# Changing a minibinder against ATP phosphoribosyltransferase

The target is ATP phosphoribosyltransferase from Eubacteriaceae, possibly a single domain of it.

Target sequence: MIKIAVAKGRVAKQAIKLFKEFGITFSEFDLNRKLILNSDDGSVQMVLVKPSDTPIYVETGVCDCGIVGKDILLEDNPDVYRLFPLNIGRCKMCVAGFKGTDIRNMKQIVAASKFVNTAKEYFDGLGIKAKIIKINGSVELAPLLNMSDVIVDIVESGVTLKENGLNVLEEIFDIYSVFIVNKASLKMKHSSLKPFIENLQKASDRMV

Starting binder sequence: DEEEEEEAAELIDMLFDIAYFLIKNNDPDDKDMEKDLEELEELVDAVDGGGDAKKEFEEFVKELLKAR

Co-folded model of the target and the binder:
């Protein structure tokens, strides 16, 4: 039996559609609020987690594998195999702030972000001295209250930014989900994991 | 025994597949990929008991990186 950690919400809904492509179905999904779901054939157990917690479930081996956003992988850099992208959970990592903010002409910047490491690396790569204030939620408040010059955050539609008078200033990278595998599980469960990995990769390649 | 040899062969085959995925889906200069490829090579050698699989794995990785 394969245990897979999957982020709750949109990613889980999309992942289930992908699993169905090779005959793995979860009839109980959306019928209740269970966090641990067995596939109908009993071959796979899906563990529904917060997106930010996905790496720890896989890295510790509680789950053999997982589906996690690139944003979280780059921020946490867990000790797992990062096998291939899945075309699900797409959005963008962005720098946002008030219209007219020209970050390229700033020698130093204050940025608020949940993604401290990502923000630090981005500004370092531009030669900009950055002070990063870690804020786990409602980061849009920081520029509005003059706590920061900009934010670094994921952006899907940009509606929340626009409603608060903020704009995307720069796009840092595209975000998609990545299939990851625990290094020890690969050795210990290779006979079960190999067909699952092959089928998942093939199903993902067919997705347009 | 024969069952253990089959499991070892399956694991080695899977380690080649993992190397393929790492090379295909990560940047050539990715230091985490380089570390993972080195760890996979050592694992191939350990599972094969010092046979030819390590050399085959090295050539496989070399050809995949060259083709990029």
């Amino acid at each position: 039996m394969i245990k897979i950690a999957v982020a709750k919400g949109r990613v889980a809904k999309q992942a289930i559609k992908l699993f169905k492509e090779f005959g793995i179905t979860f009839s109980e999904f959306d019928l209740n609020r269970k966090l641990i779901l067995n596939s109908d054939d009993g071959s796979v157990q899906m563990v529904l987690v917060k997106p930010s917690d996905t790496p720890i479930y896989v890295e510790t081996g509680v789950c053999d594998c997982g589906i996690v956003g690139k944003d979280i992988l780059l921020e946490d850099n867990p000790d797992v195999y990062r096998l291939f992208p899945l075309n699900i959970g797409r959005c963008k990592m962005c720098v946002a702030g008030f219209k007219g903010t020209d970050i390229r002409n700033m020698k130093q910047i204050v940025a608020a972000s949940k993604f401290v490491n990502t923000a630090k690396e981005y500004f370092d790569g531009l030669g900009i001295k950055a002070k990063i204030i870690k804020i786990n939620g409602s980061v849009e408040l920081a520029p509005l209250l003059n706590m920061s010059d900009v934010i670094v955050d994921i952006v899907e539609s940009g509606v929340t930014l626009k409603e608060n008078g903020l704009n995307v200033l720069e796009e840092i990278f595209d975000i998609y989900s990545v299939f990851i595998v625990n290094k020890a599980s690969l050795k210990m469960k290779h006979s079960s994991l190999k067909p699952f990995i092959e089928n998942l990769q093939k199903a993902s390649d067919r997705m347009v | 025994d024969e069952e253990e040899e089959e499991e070892a062969a399956e694991l080695i085959d899977m380690l080649f597949d993992i190397a393929y995925f790492l090379i295909k889906n990560n940047d050539p200069d990715d230091k985490d990929m380089e570390k993972d490829l080195e760890e996979l090579e050592e694992l191939v050698d350990a599972v094969d008991g010092g046979g030819d699989a390590k050399k085959e794995f090295e050539e496989f990785v070399k050809e995949l990186l060259k083709a990029r």

All structures and binding effects here are computed predictions, not experimental findings.

## Mutant 1: M14Y

Would M14Y help or hurt the starting binder's interaction with the target?

Prediction: Neither, really, so the starting design remains the running best. Met14, in the binder's first helix, lies against the target's Leu186, His190, Leu193 and Lys194. Tyrosine adds a hydrogen bond to the Leu186 backbone but loses Leu193, and the two effects may cancel.

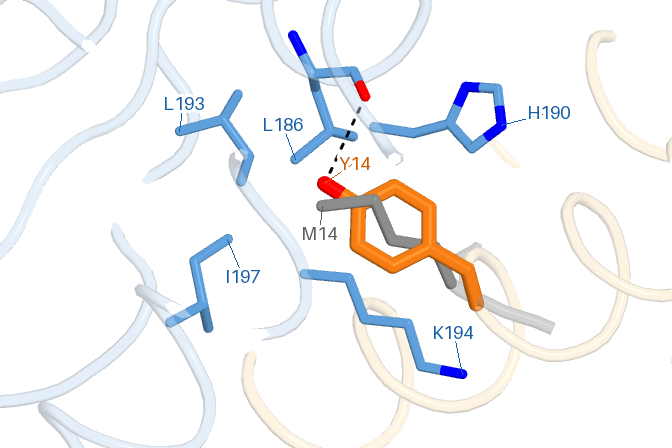
M14Y, with the old side chain in grey, the new one in orange, and target residues including Leu186, His190 and Leu193 in blue. Only one of the repeated predictions is pictured each time, with dashes for its possible hydrogen bonds; the discussion ignores those that don't recur across predictions.

## Mutant 2: F21L

Is complex formation favoured or disfavoured by F21L?

Prediction: Favoured, and this becomes the running best. Further along the first helix, Phe21 touches the target's Leu83, Phe84, Ile197 and Gln201, while leucine keeps only Leu83 and Phe84. The binder's Asn26 gains a hydrogen bond to the target's Arg82 backbone, but that bond also appears with M14Y, to no net benefit. Perhaps the smaller hydrophobic side chain lets the helix settle more comfortably.

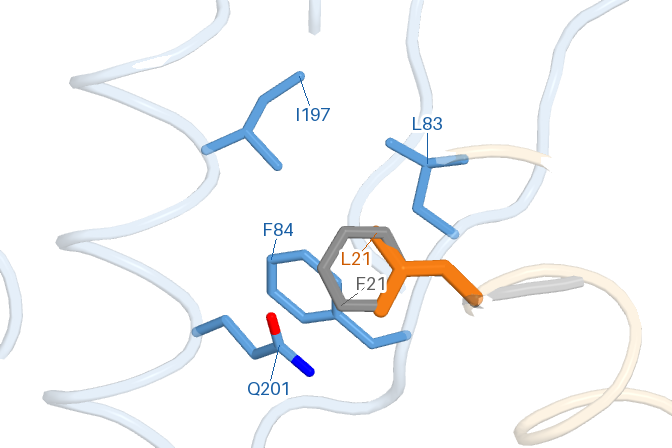
F21L beside the target's Leu83, Phe84, Ile197 and Gln201.

## Mutant 3: L21R

What would you expect L21R to do to binding strength, if anything?

Prediction: Probably weaken it greatly, so Leu21 stays. Arginine hydrogen-bonds to the target's Gln201 but gives up the packing against Leu83 and Phe84. Both leucine and phenylalanine cover that nonpolar patch, which suggests that a polar bond at its edge is a poor substitute.

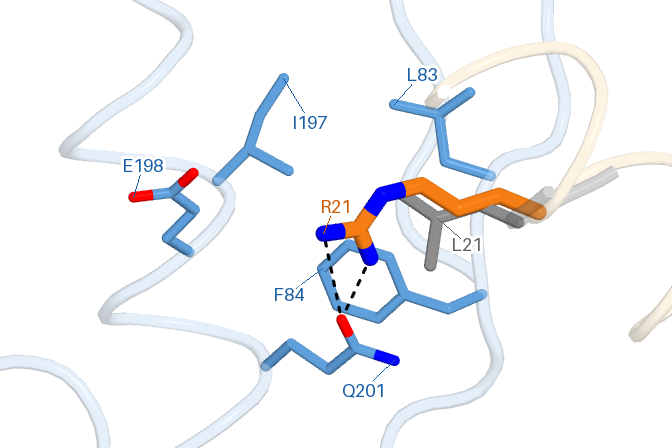
L21R with the target's Leu83, Phe84 and Gln201.

## Mutant 4: L40W

Would L40W help or hurt the interaction?

Prediction: Hurt, and badly, so Leu40 is kept. From the binder's second helix, leucine rests on the target's Tyr81, and tryptophan reaches Leu83 as well. However, the binder's Ile18 loses the target's Leu186, and its Asn25 loses both its packing and its hydrogen bond with Leu83. The bulky ring appears to push the first helix out of place.

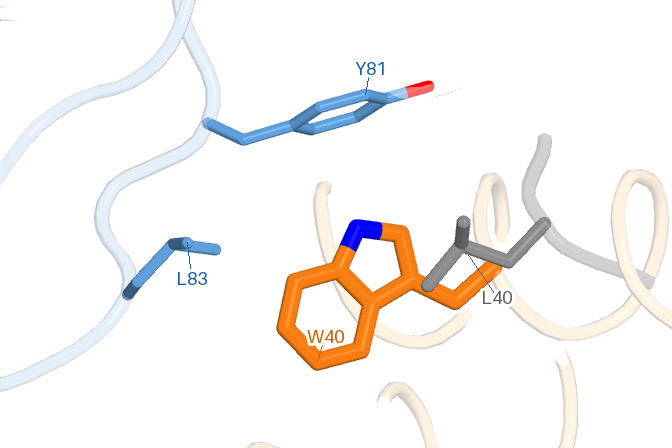
L40W next to the target's Tyr81 and Leu83.

## Mutant 5: M14F

Does M14F favour or disfavour formation of the complex?

Prediction: It favours it, giving a new running best. Phenylalanine keeps methionine's contacts with the target's Leu186, His190, Leu193 and Lys194, and extends to Ile197. Tyrosine is similar in size yet brings no gain, so this largely hydrophobic site seems to suit a ring with no polar tip.

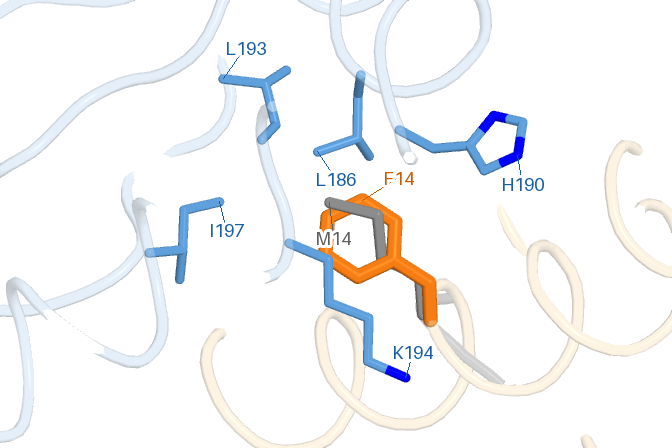
M14F among the target's Leu186, His190, Leu193, Lys194 and Ile197.

## Mutant 6: L22M and D32N

How would you expect L22M and D32N together to affect binding strength?

Prediction: They probably strengthen it, and both join the running best. In the first helix, Leu22 packs against the target's Tyr81 and Leu83, whereas methionine only grazes these and Arg82. In the second helix, Asn32 keeps aspartate's hydrogen bond to the target's Asn77 while shedding a negative charge. The binder's Leu11 picks up the target's Lys187, but its Leu21 and Asn25 stop packing against Leu83. These contacts do not explain the gain, and neither change can be credited alone.

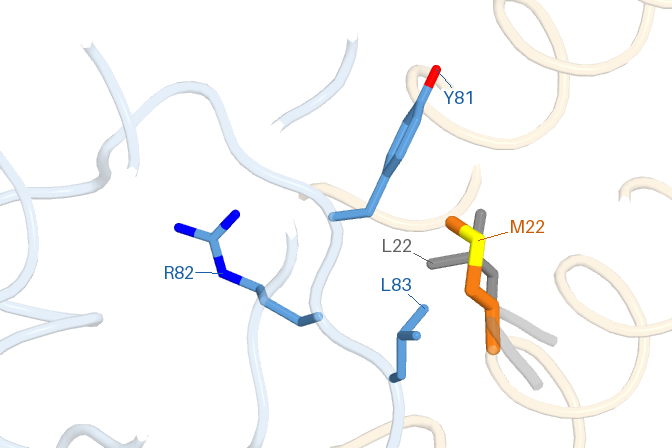
L22M near the target's Tyr81, Arg82 and Leu83.

## Mutant 7: D17K and N25L

Would D17K with N25L help or hurt the interaction?

Prediction: Hurt severely, and both are dropped. In the running best, the binder's Asp17 forms a salt bridge with the target's Lys194, though it also sits near the like-charged Glu198. The binder's Asn25 hydrogen-bonds to the target's Leu83 backbone and touches Phe84 and Pro85. The mutant cannot be placed reliably on the target, so its contacts are unknown. Lysine could repel Lys194, and leucine's side chain cannot hydrogen-bond, but either change or both could be responsible.

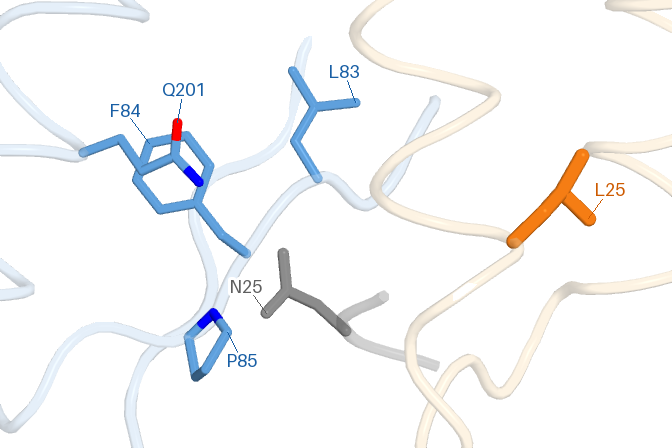
N25L laid onto the earlier design's pose, with the target's Leu83, Phe84 and Pro85.

## Mutant 8: N26F

Is complex formation favoured or disfavoured by N26F?

Prediction: Neither, and the running best stands. Asn26, in the loop after the binder's first helix, now has no lasting contact with the target, and phenylalanine finds none. Contacts added elsewhere, including a hydrogen bond from the binder's Glu39 to the target's Tyr81, bring no net gain.

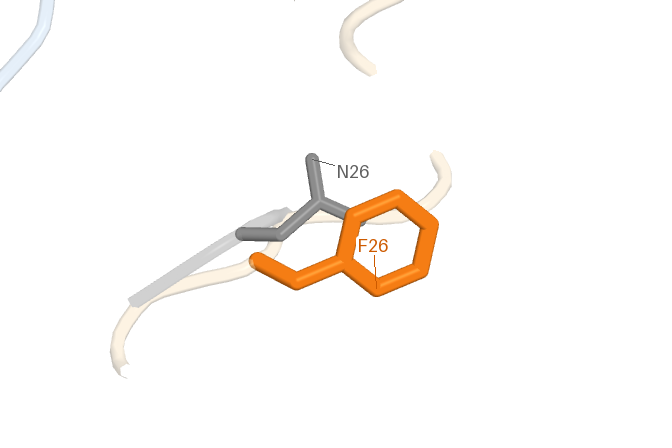
N26F, with no target residue close enough to be drawn.

## Mutant 9: E7H

What, if anything, should E7H do to predicted binding strength?

Prediction: Probably nothing, so Glu7 stays. Early in the binder's first helix, glutamate leans on the target's His190, which histidine only brushes. This peripheral contact seems to contribute little.

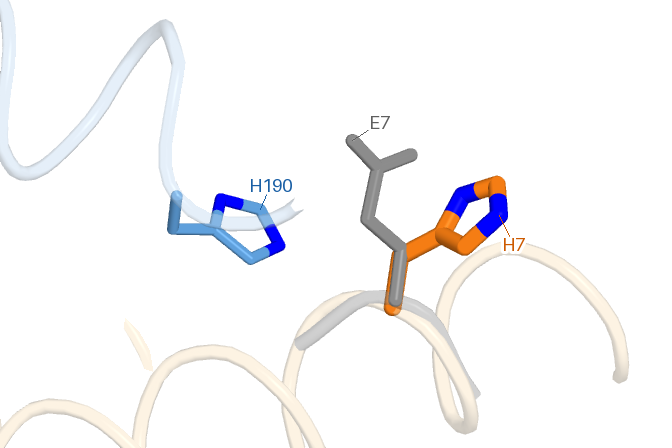
E7H beside the target's His190.

## Mutant 10: N25S and N26F

Would N25S with N26F help or hurt the interaction?

Prediction: Neither, really, and the pair is not kept. Ser25 still touches the target's Phe84 but loses asparagine's contact with Pro85 and its hydrogen bond to the Leu83 backbone. The binder's Phe26 again has no stable partner. Since N26F alone is neutral, that hydrogen bond looks dispensable, at least with a small polar replacement.

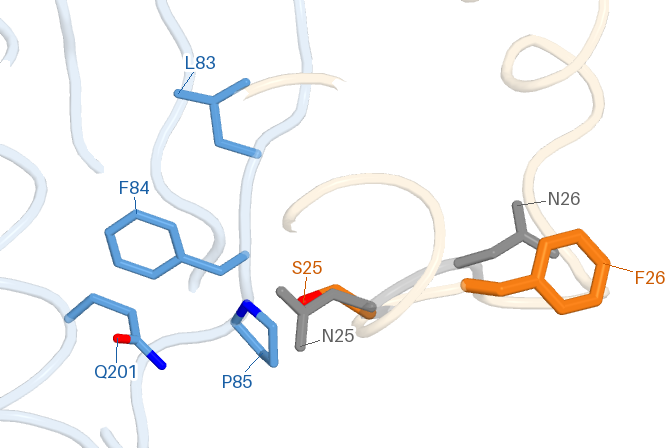
N25S and N26F, with the target's Leu83, Phe84 and Pro85.

## Mutant 11: L43I and A46E

Do L43I and A46E together favour or disfavour the complex?

Prediction: Neither, so the running best is unchanged. In the binder's second helix, Ile43 rests against the target's Lys187 just as leucine does. Ala46 has no steady partner, while glutamate forms a salt bridge with that same lysine. Such an ion pair may be worth little where water competes for both charges.

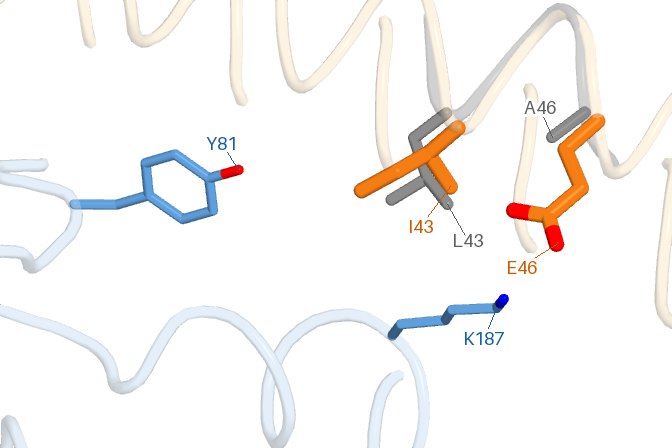
L43I and A46E with the target's Tyr81 and Lys187.

## Mutant 12: E7W

What effect on binding strength would you expect from E7W?

Prediction: Probably none, and Glu7 is retained. Tryptophan keeps glutamate's contact with the target's His190 and adds Lys187. With glutamate, histidine and tryptophan all faring alike, this position appears indifferent to size and charge.

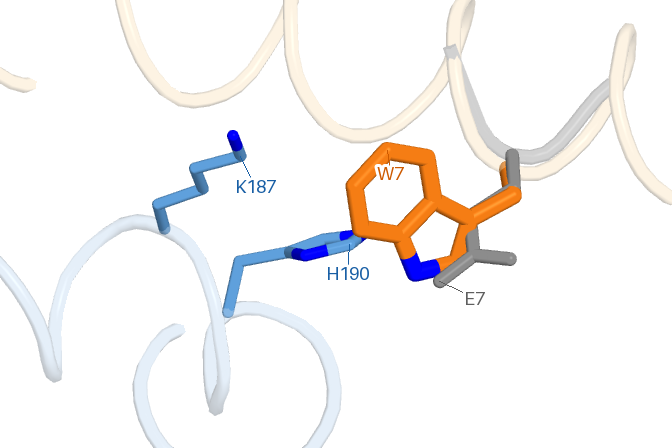
E7W next to the target's Lys187 and His190.

## Mutant 13: N26F and D36A

Would N26F with D36A help or hurt the interaction?

Prediction: Neither, and both are set aside. The binder's Phe26 still makes no firm contact. In the second helix, Ala36 keeps aspartate's packing against the target's Tyr81 but loses the salt bridge to Lys183. That bridge seems expendable, perhaps because the binder's Glu39 also pairs with Lys183.

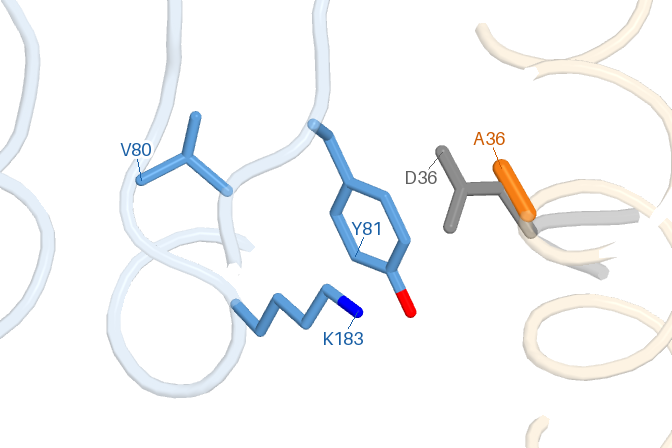
D36A near the target's Val80, Tyr81 and Lys183.

## Mutant 14: F14R

Is complex formation favoured or disfavoured by F14R?

Prediction: Strongly disfavoured, so Phe14 stays. Arginine retains only the target's His190, abandoning Leu186, Leu193, Lys194 and Ile197. A positive charge probably fits poorly in a hydrophobic site bordered by lysines, where methionine, tyrosine and phenylalanine all fare much better.

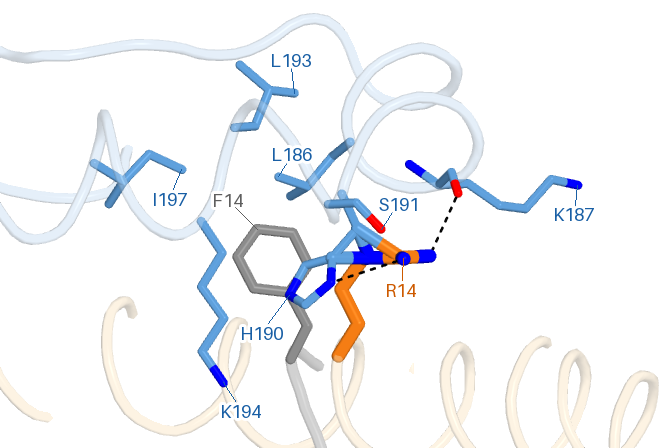
F14R with target residues including Leu186, His190, Leu193, Lys194 and Ile197.

## Mutant 15: N25S and D45E

What would you expect N25S with D45E to do to binding strength?

Prediction: Probably nothing, and neither is carried forward. Ser25 again keeps the target's Phe84 while losing Pro85 and the bond to Leu83. Position 45, in the binder's second helix, has no consistent target contact as either acid. The result supports the idea that serine is tolerated at position 25.

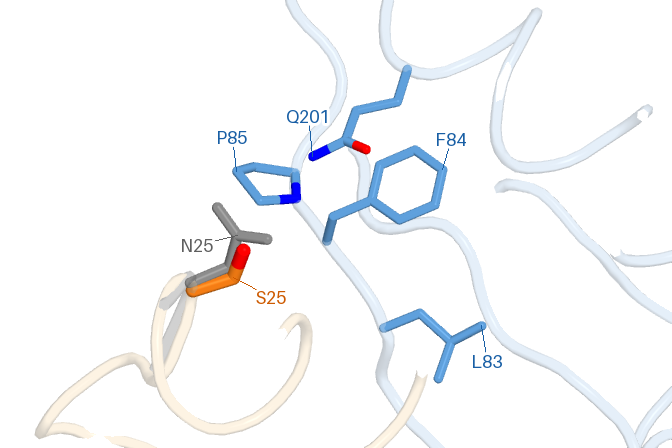
N25S beside the target's Leu83, Phe84 and Pro85.

## What this target wants

The overall best design is mutant 6, which carries M14F, F21L, L22M and D32N. It is predicted to bind far better than the start, with a confidently modelled interface.

Final binder sequence: DEEEEEEAAELIDFLFDIAYLMIKNNDPDDKNMEKDLEELEELVDAVDGGGDAKKEFEEFVKELLKAR

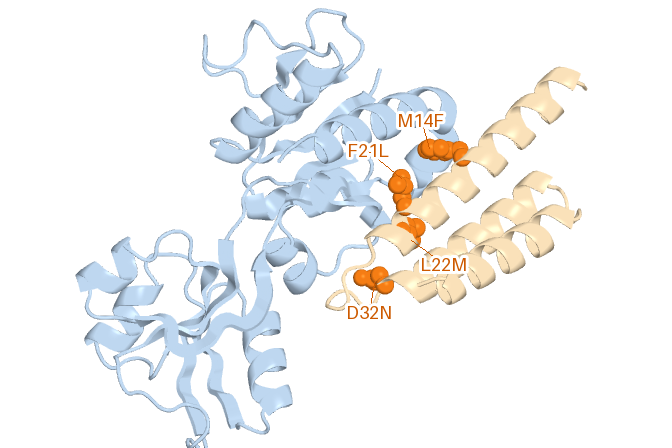
The final complex, with the target in pale blue, the binder in pale orange and the changed side chains as orange spheres.

The predictions favour a well-fitted hydrophobic centre. Binder position 14 does best with phenylalanine, set against the target's Leu186, His190, Leu193 and Ile197, with the binder's Ile18 alongside on Leu83 and Leu186. Position 21 prefers leucine to phenylalanine, although its final contact is with the target's Gln201. Position 40 suits leucine against the target's Tyr81. Met22 and Asn32 are favoured as a pair.

Around this centre, binder acids meet the target's Lys70, Arg82, Lys183 and Lys194, but the mutants that add a salt bridge at position 46 or remove one at 36 make no predicted difference. Binder positions 7, 26, 43 and 45 also tolerate the changes tried, as does 25 with serine.

The predictions argue against arginine at binder position 14 or 21, tryptophan at 40, and the combination of Lys17 with Leu25. They favour side chains that fit the nonpolar surface over ones that merely add contacts.